The target is a bacterial DUF1697 domain-containing protein. Its site combines two helical stretches, nearby loops and the edge of a sheet, offering both hydrophobic and charged side chains.

Target sequence: MESQIALLRGINVGGKNNLSMNELVGYFHEKGCHNVQTYIQSGNVVFEHDKTWGASEAAEIAQAIAASKGFSPHILILSAYDWLRVIDDNPFPTDDGKALHCFFLDSTPEQPNLARLDKLKTAAESYRLAGQVFYLFAPDGIGRSKLAAAVESALGIPVTARNFNTVQKLATMLHEA

Starting antibody Fv: VH: QVQLQQSGADLVRPGASVKLSCTASGFPLISYHLHWVKQRPEQGLEWIGRILEPLRYIKYAPKFQDKATLTADTSSNTAYLQLSSLTSEDTAVYYCGRSLNNSSWGQGTTLTVSS VL: DIVMTQSQKLMSTSVGDRVSITCKASQIIYDDLAWYQQKPGQSPKPLIYLADPRYTGVPDRFTGSGSGTDFTLTINNVQSDDLADYFCLQLYPSTKTFGAGTKLELK

Here is the predicted structure of the unmutated complex.
């Protein structure tokens, strides 16, 4: 039984799309998941299941939430080994984990507009697109970053962003199958 | 604050095995890659491998796959490098480091293999 | 494995000089290159990450440049404290490899 990670996007934001972590655990239990744990209100879930989950299983969870809560969050599933690879492949300093963000991509972009991203980045910012992860090093924060704001449109696919402190925390929650 | 404290110098006979330790303070070992590096005089630095303890996510350089074994004990916040079938070519200083793109390295352990 | 070549094994210089240490990768590694300084009996100390930015506390007389396969560490206004071994390290997602090093010494 392999540990897997689910990342939700668009829950518990500005008093909208409210979903308690207890409710979230319940949806995963109803789909046969075990050892379901959450981390912080943004919707980070570590779980075990006999079957490797992907987009179809994520859609089933989103549909169950929609049916009972009236909204459908975006949900991305990653395997435990893919998660550890995200950490292993990081080329940027990790001394300040809030300066480093991982944008998790739903798929590999076919024609990413990196030229646009290069024009938008500041001298202090750096990025690396590695398969299905876009790493962004933004020592001045991402709140006013034109680069960070353009990632999804430039890549042409949905992304879910987490700071590296969250990425590292979730790794400590992984269990051996 | 962030520190990696390595075990002391060791003298061992050829053919034996040795287990070198690296204890982390100021951060949880479980959350970070811990790398091991070998340095012989005049030979420069060689990457041995790295360990990320969850799921025993370990990678070795090809040269060291049959020589080195990386383990970690999260309860003592300590990583280990075991070297087997020691020869004079294993005589070196061994360093541990937290993620090679970071500043945190241990002080090194001198291993001498001699009859 | 990606081979990192530092063709200059020994460089002689004088205090106040400008020195350039080169490192060449056997394949494209983009900006995934670090520079380290090592003095006798000490662990390596990082100087430069991602080919260009300096680690905290590194004097601005150390500058990194290059991308792809050809990289340079430049030391302006060399000080006696800068006399050491210098290593490049590639960090591209496969195995990690070091250059053989360049020793900087006084003329």
């Amino acid at each position: 039984m392999e540990s897997q990670i689910a990342l939700l996007r668009g829950i518990n934001v500005g008093g909208k799309n409210n979903l308690s972590m207890n409710e979230l655990v319940g949806y995963f239990h109803e789909k046969g998941c075990h050892n379901v744990q959450t981390y912080i209100q943004s919707g980070n879930v570590v779980f075990e299941h006999d079957k490797t989950w992907g987009a179809s299983e994520a859609a089933e969870i989103a549909q169950a939430i929609a049916a009972s809560k009236g909204f459908s969050p975006h949900i991305l599933i990653l395997s435990a080994y893919d998660w550890l690879r995200v950490i292993d492949d990081n080329p940027f300093p990790t001394d300040d984990g809030k300066a480093l963000h991982c944008f998790f991509l739903d798929s590999t972009p076919e024609q990413p507009n990196l030229a646009r991203l290069d024009k938008l980045k500041t001298a202090a910012e750096s990025y690396r697109l590695a398969g299905q992860v876009f790493y962004l090093f933004a020592p001045d924060g991402i709140g006013r970053s034109k680069l960070a704001a353009a990632v999804e449109s430039a890549l042409g696919i949905p992304v879910t962003a987490r700071n590296f402190n969250t990425v590292q925390k979730l790794a400590t929650m992984l269990h051996e199958a | 604050q962030v520190q990696l404290q390595q075990s002391g110098a060791d003298l061992v006979r050829p053919g034996a095995s040795v287990k070198l330790s690296c204890t982390a303070s100021g951060f949880p070992l479980i959350s970070y890659h811990l790398h091991w590096v070998k340095q012989r005089p005049e030979q420069g630095l060689e990457w041995i491998g790295r360990i990320l303890e969850p799921l025993r996510y370990i990678k070795y350089a090809p040269k060291f796959q049959d020589k080195a074994t990386l383990t970690a004990d999260t309860s003592s916040n300590t990583a280990y490098l075991q070297l087997s079938s020691l020869t004079s070519e294993d005589t070196a200083v061994y360093y541990c480091g937290r993620s090679l793109n970071n500043s945190s390295w241990g002080q090194g352990t001198t291993l001498t293999v001699s009859s | 494995d990606i081979v990192m070549t530092q063709s200059q094994k020994l460089m002689s210089t004088s205090v106040g000089d400008r020195v350039s240490i080169t490192c060449k990768a056997s394949q494209i590694i983009y900006d995934d290159l670090a520079w380290y300084q090592q003095k006798p009996g000490q662990s390596p100390k990082p100087l430069i990450y991602l080919a260009d930015p300096r680690y905290t506390g590194v004097p601005d007389r150390f500058t990194g440049s290059g991308s792809g396969t050809d990289f340079t560490l430049t030391i302006n206004n060399v000080q006696s404290d800068d006399l050491a071994d210098y290593f490049c390290l590639q960090l591209y997602p496969s195995t990690k490899t070091f250059g053989a090093g360049t020793k900087l010494e006084l003329k």

Every structure and binding outcome here is computed, not measured. Antibody residues carry VH or VL and are numbered sequentially along each chain; all others belong to the target. Each step modifies the reference, the best design so far, and is compared with it.

Step 1. VH S31 in CDR-H1 makes a backbone hydrogen bond to Q168, and VH Y57 in CDR-H2 lies against Y81, L84, R85 and D88. What follows from VH S31->L and VH Y57->A?

Prediction: Computed binding goes down, and no reliable pose emerges. Alanine cannot cover the helix as tyrosine does, a plausible cost, though the changes are not separated.

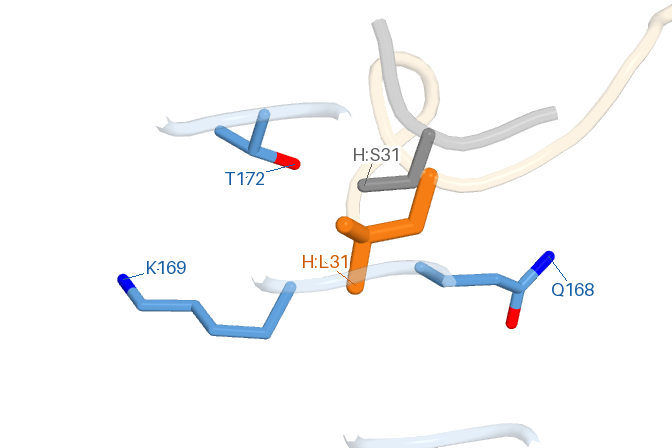
VH S31->L near Q168, K169 and T172, with the old side chain gray, the new one orange and the target blue. In every panel, a dashed line is a polar contact in that particular model; the text goes by what most predictions agree on, which may be fewer bonds.

Step 2. VH R56 grazes E176, VH Y57 covers the helix, and VL L50 in CDR-L2 rests on P91 and F92. How do VH R56->P, VH Y57->R and VL L50->M fare?

Prediction: Predicted binding is essentially unchanged, so the reference stays. The proline makes no lasting contact, the arginine keeps only L84, and the methionine adds R128. VH L52 loses I87 and VH L55 loses Y81. Gains and losses may cancel.

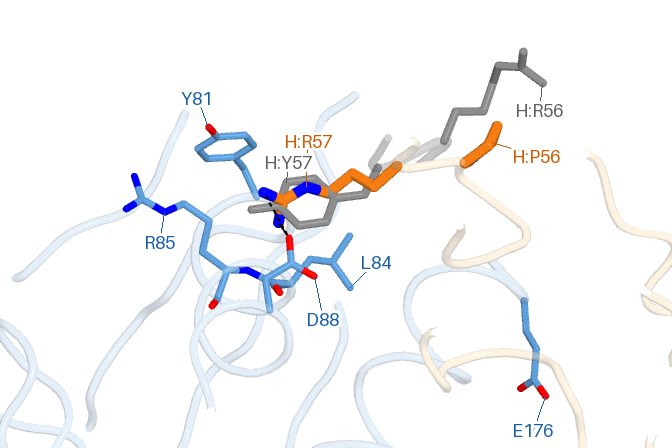
VH Y57->R and VH R56->P with Y81, L84, R85, D88 and E176.

Step 3. Neither VL P53 in CDR-L2 nor VL L91 in CDR-L3 touches the target consistently. What do VL P53->K and VL L91->Y do?

Prediction: The design ranks better and becomes the reference. The lysine brushes S126 and the tyrosine settles against P91. Aromatic rings pack well on proline, which may help, but either change could be responsible.

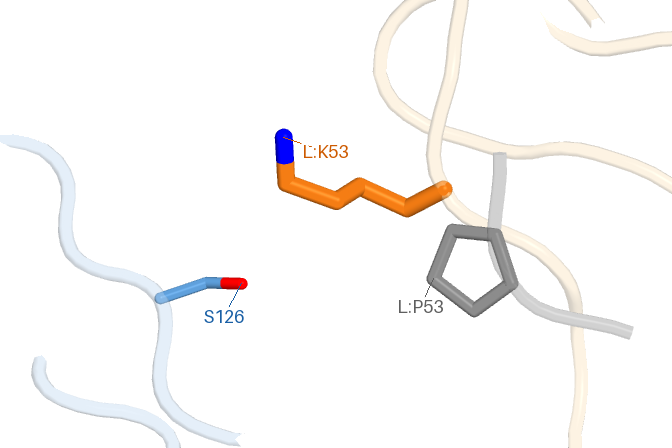
VL P53->K beside S126.

Step 4. VH Y32 in CDR-H1 leans on Q168, and VH Y57 on Y81, L84 and D88. What is the effect of VH Y32->R with VH Y57->L?

Prediction: Computed binding drops sharply, leaving no dependable pose. Removing broad rings from both helical stretches may cost too much packing.

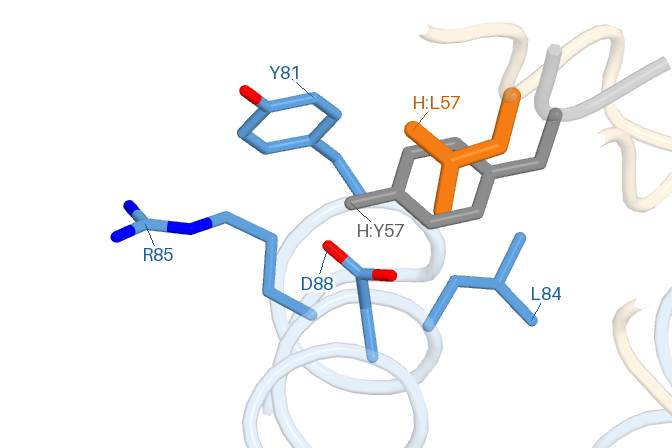
VH Y57->L with Y81, L84, R85 and D88.

Step 5. VH L55 in CDR-H2 nestles among A80, Y81, L84, L174, H175 and E176, while VL P93 in CDR-L3 skims D89. What about VH L55->Q and VL P93->V?

Prediction: The variant falls far behind and cannot be placed with confidence. A polar amide probably suits this largely hydrophobic patch poorly, and losing proline may also loosen CDR-L3.

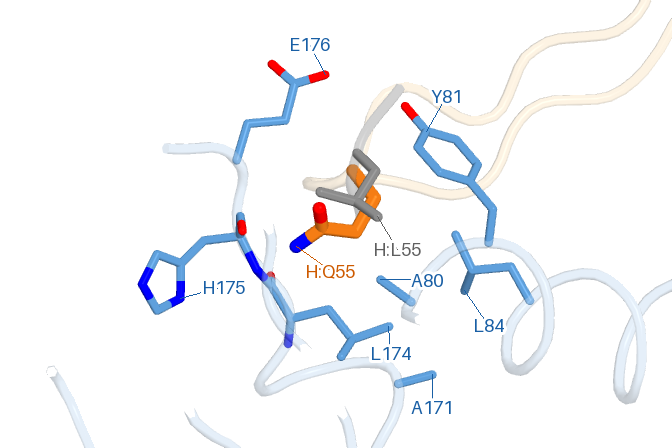
VH L55->Q laid onto the earlier design's pose, near A80, Y81, L84 and L174 to E176.

Step 6. In CDR-H1, VH I30 contacts T172, and VH H33 touches I87 and hydrogen-bonds to D88. VL D32 in CDR-L1 forms a salt bridge with R128. Where do VH I30->L, VH H33->K and VL D32->F lead?

Prediction: Predicted binding is greatly improved, and this is the new reference. The leucine keeps T172. The lysine forms a salt bridge with D88 and hydrogen-bonds to its backbone, while the phenylalanine only grazes P91 and R128. A firm positive charge beside D88 is an appealing explanation, although no change is isolated.

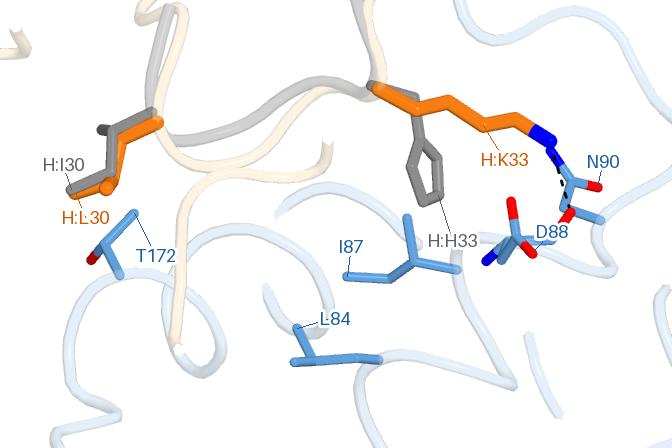
VH H33->K and VH I30->L with L84, I87, D88, N90 and T172.

Step 7. VH Y57 still meets Y81, L84 and D88, and VH N101 in CDR-H3 hydrogen-bonds to D95. How does VH Y57->L with VH N101->F compare?

Prediction: It ranks worse. The leucine holds Y81 and L84 but lets go of D88, and the phenylalanine lies on P91 instead of D95. VL Y55 gains a hydrogen bond to D95, apparently too little compensation.

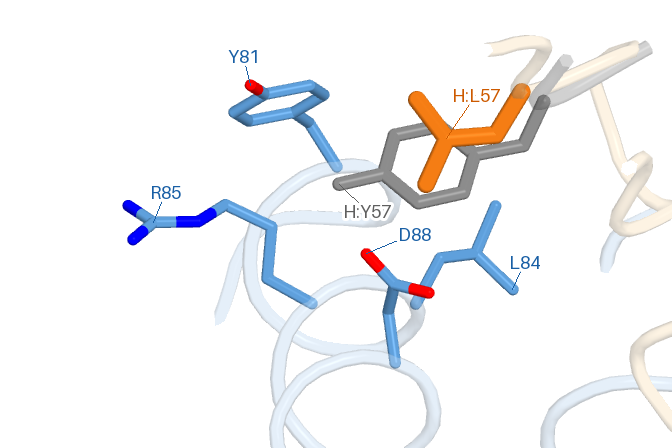
VH Y57->L beside Y81, L84, R85 and D88.

Step 8. VH S31 now only brushes Q168 and T172, and VL L50 sits on P91 and F92. What comes of VH S31->H and VL L50->Q?

Prediction: The pair is predicted to impair binding severely, with no trustworthy pose. Glutamine may be too polar for P91 and F92, or the histidine ring may fit badly.

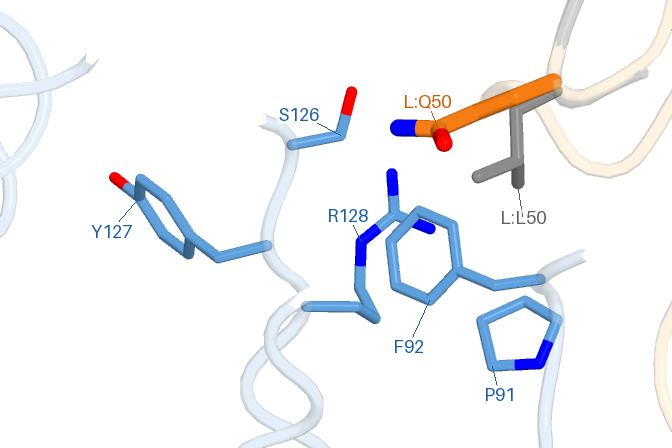
VL L50->Q laid onto the earlier design's pose, near P91, F92 and S126 to R128.

Step 9. VL D31 in CDR-L1 now pairs with R128, close to where VL L50 meets P91 and F92. What happens with VL D31->H and VL L50->Y?

Prediction: Computed binding goes far down, and the placement is uncertain. Histidine gives up the negative charge facing R128, and tyrosine may be too bulky where leucine and methionine fit.

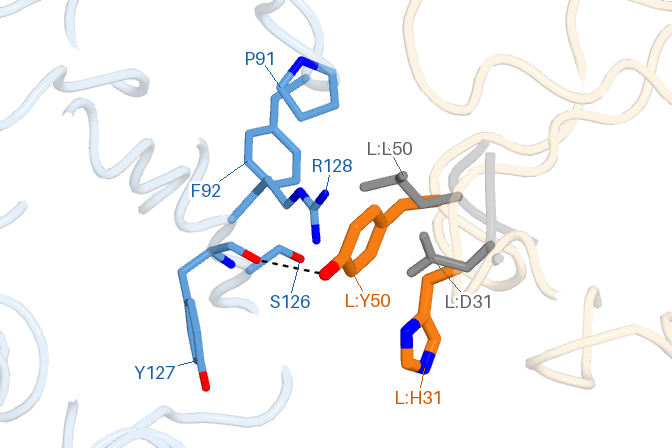
VL L50->Y and VL D31->H with P91, F92 and S126 to R128.

Step 10. VH P54 in CDR-H2 touches L84 and A171. What if VH P54->A joins VH Y57->L and VH N101->F, whose original residues contact the Y81 helix and D95, respectively?

Prediction: The design ranks far worse and has no settled pose. Step 7 had the other two changes and lost less, which implicates the alanine. Proline probably shapes the loop as well as packing against the target.

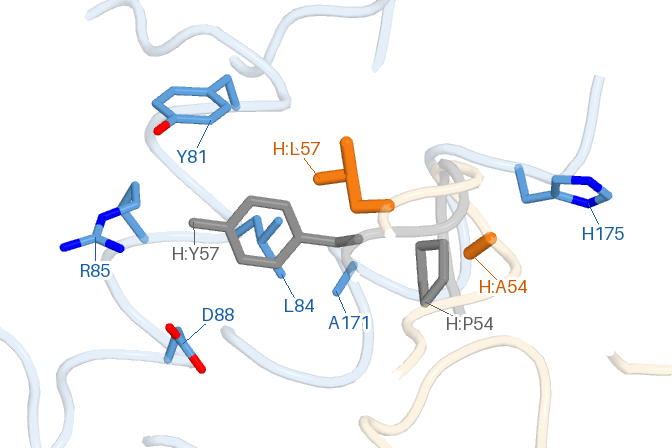
VH Y57->L and VH P54->A with Y81, L84, R85, D88, A171 and H175.

Step 11. VH Y32 contacts Q168, and VH L55 contacts L84, H175 and E176. How do VH Y32->T and VH L55->G turn out?

Prediction: Predicted binding is greatly reduced. Threonine hardly reaches Q168, and glycine has no stable contact. VH S31 gains a hydrogen bond to the Q168 backbone and touches A171, but this seems not to replace the lost packing.

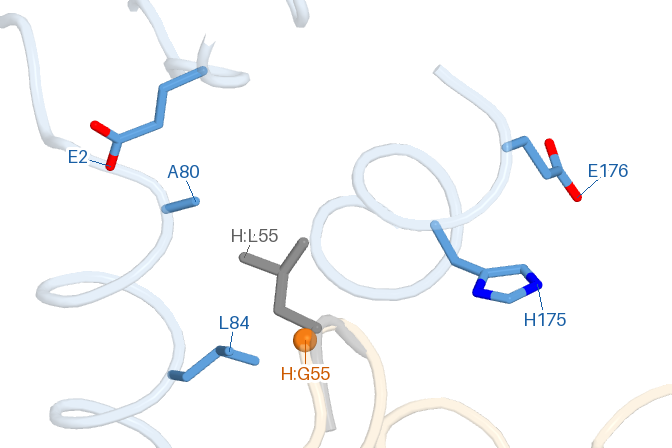
VH L55->G with A80, L84, H175 and E176.

Step 12. VH L30 rests on T172, and VH S103 in CDR-H3 lightly touches D95. What results from VH L30->Y and VH S103->A?

Prediction: The variant comes out behind. Tyrosine still meets T172, while alanine loses the D95 contact. Such small differences do not clearly explain the result.

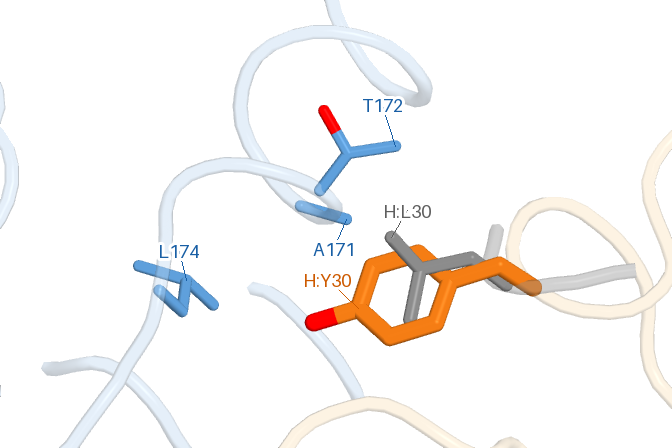
VH L30->Y with A171, T172 and L174.

Step 13. VH P54 lies against L84 and A171, and VH R98 in CDR-H3 forms a salt bridge with D95. What do VH P54->V and VH R98->Y bring?

Prediction: Computed binding falls steeply, without a convincing pose. Tyrosine cannot balance the charge of D95, and valine lacks proline's backbone constraint; either could matter.

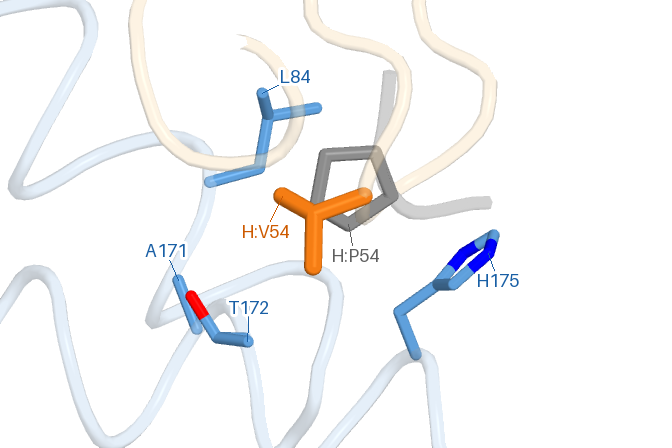
VH P54->V with L84, A171, T172 and H175.

Step 14. VH R50 in CDR-H2 forms a salt bridge with D88, and VL K53 lies against S126. How do VH R50->K and VL K53->F perform?

Prediction: They rank far worse, and no pose is well supported. Lysine keeps the charge but may lack arginine's reach and hydrogen-bonding geometry. Phenylalanine may also sit poorly by the polar S126.

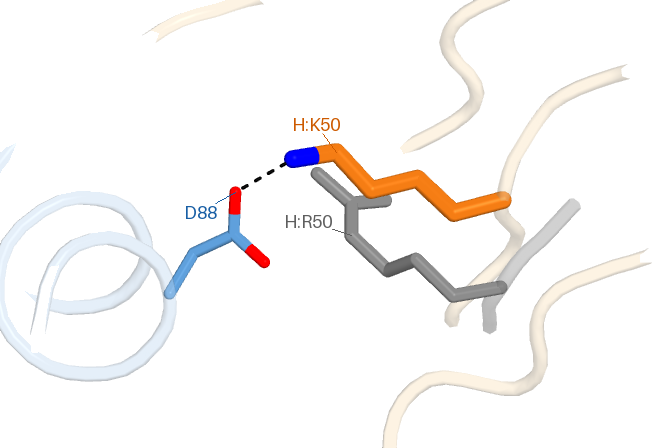
VH R50->K beside D88.

Step 15. VH S31 skims Q168 and T172, while VH E53 in CDR-H2 has no persistent contact. What is the outcome of VH S31->L with VH E53->P?

Prediction: Computed binding goes up, and the design becomes the reference. The leucine packs against Q168 and T172 and makes a backbone hydrogen bond to Q168. The proline stays off the target but may stiffen its loop. The same leucine appears in step 1, so that loss probably reflects VH Y57->A or the different background.

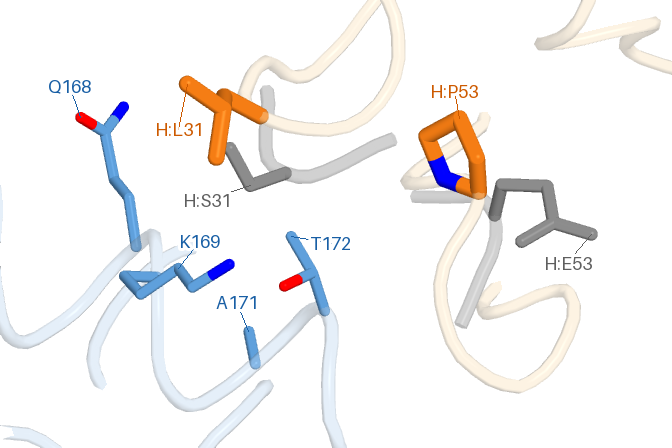
VH S31->L and VH E53->P with Q168, K169, A171 and T172.

Step 16. VH N101 hydrogen-bonds to D95, and VL D31 pairs with R128. What follows from VH N101->F and VL D31->E?

Prediction: Predicted binding is reduced. The phenylalanine lies on F92 and P93, and the glutamate merely grazes Y127. VH N102 gains P93, VL Y30 gains R128 and VL F32 gains P91, while VH L100 and VL L50 lose P91. The rearranged packing apparently does not repay the lost polar bonds.

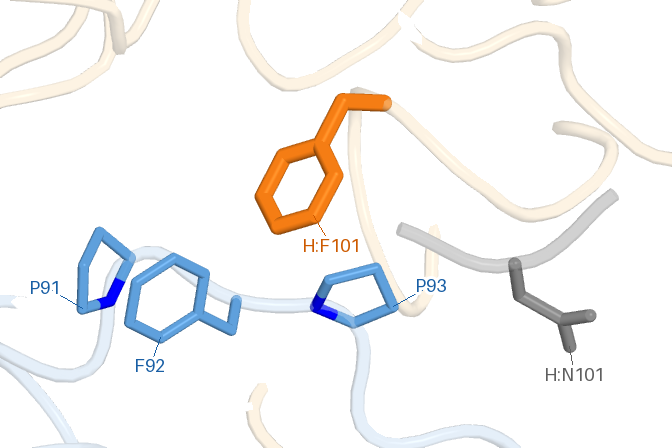
VH N101->F with P91, F92 and P93, the old binder laid onto the new pose.

The best design is that of step 15, which ranks far better than the start and has a confidently predicted interface. It carries VH I30->L, VH S31->L, VH H33->K, VH E53->P, VL D32->F, VL P53->K and VL L91->Y.

Final sequence: VH: QVQLQQSGADLVRPGASVKLSCTASGFPLLLYKLHWVKQRPEQGLEWIGRILPPLRYIKYAPKFQDKATLTADTSSNTAYLQLSSLTSEDTAVYYCGRSLNNSSWGQGTTLTVSS VL: DIVMTQSQKLMSTSVGDRVSITCKASQIIYDFLAWYQQKPGQSPKPLIYLADKRYTGVPDRFTGSGSGTDFTLTINNVQSDDLADYFCLQYYPSTKTFGAGTKLELK

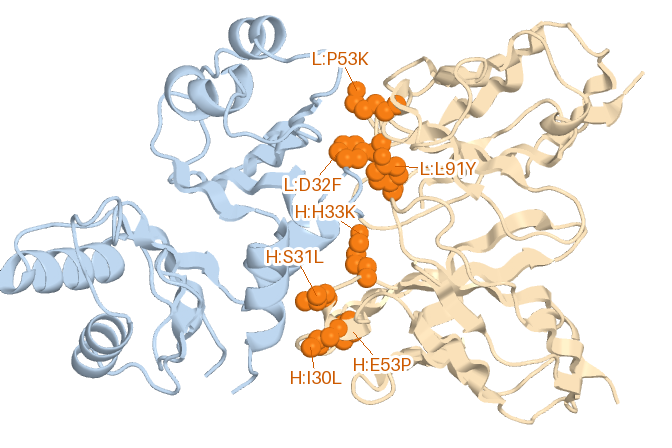
The final complex, with the target pale blue, the binder pale orange and side chains that differ from the start as orange spheres.

The predictions favor matched charges around hydrophobic packing. D88 is met by VH K33 and VH R50, D95 by VH R98 and the amide of VH N101, and R128 by the short acid VL D31. The patch around Y81, L84 and I87 takes VH L52, VH L55 and the broad ring of VH Y57, with VH P54 beside A171. Q168 and T172 suit VH L30, VH L31 and VH Y32. The P91 to P93 loop takes VH L100, VL L50 and VL Y49, while VL K53 reaches S126.

The predictions disfavor designs that shrink VH Y32, VH L55 or VH Y57, replace VH P54, put glutamine on the hydrophobic patches, or trade the partners of D95 for aromatic rings. Even swaps that preserve charge at VH R50 and VL D31 appear in lower-ranked designs. Because the changes come in groups, these preferences are inferences about individual positions.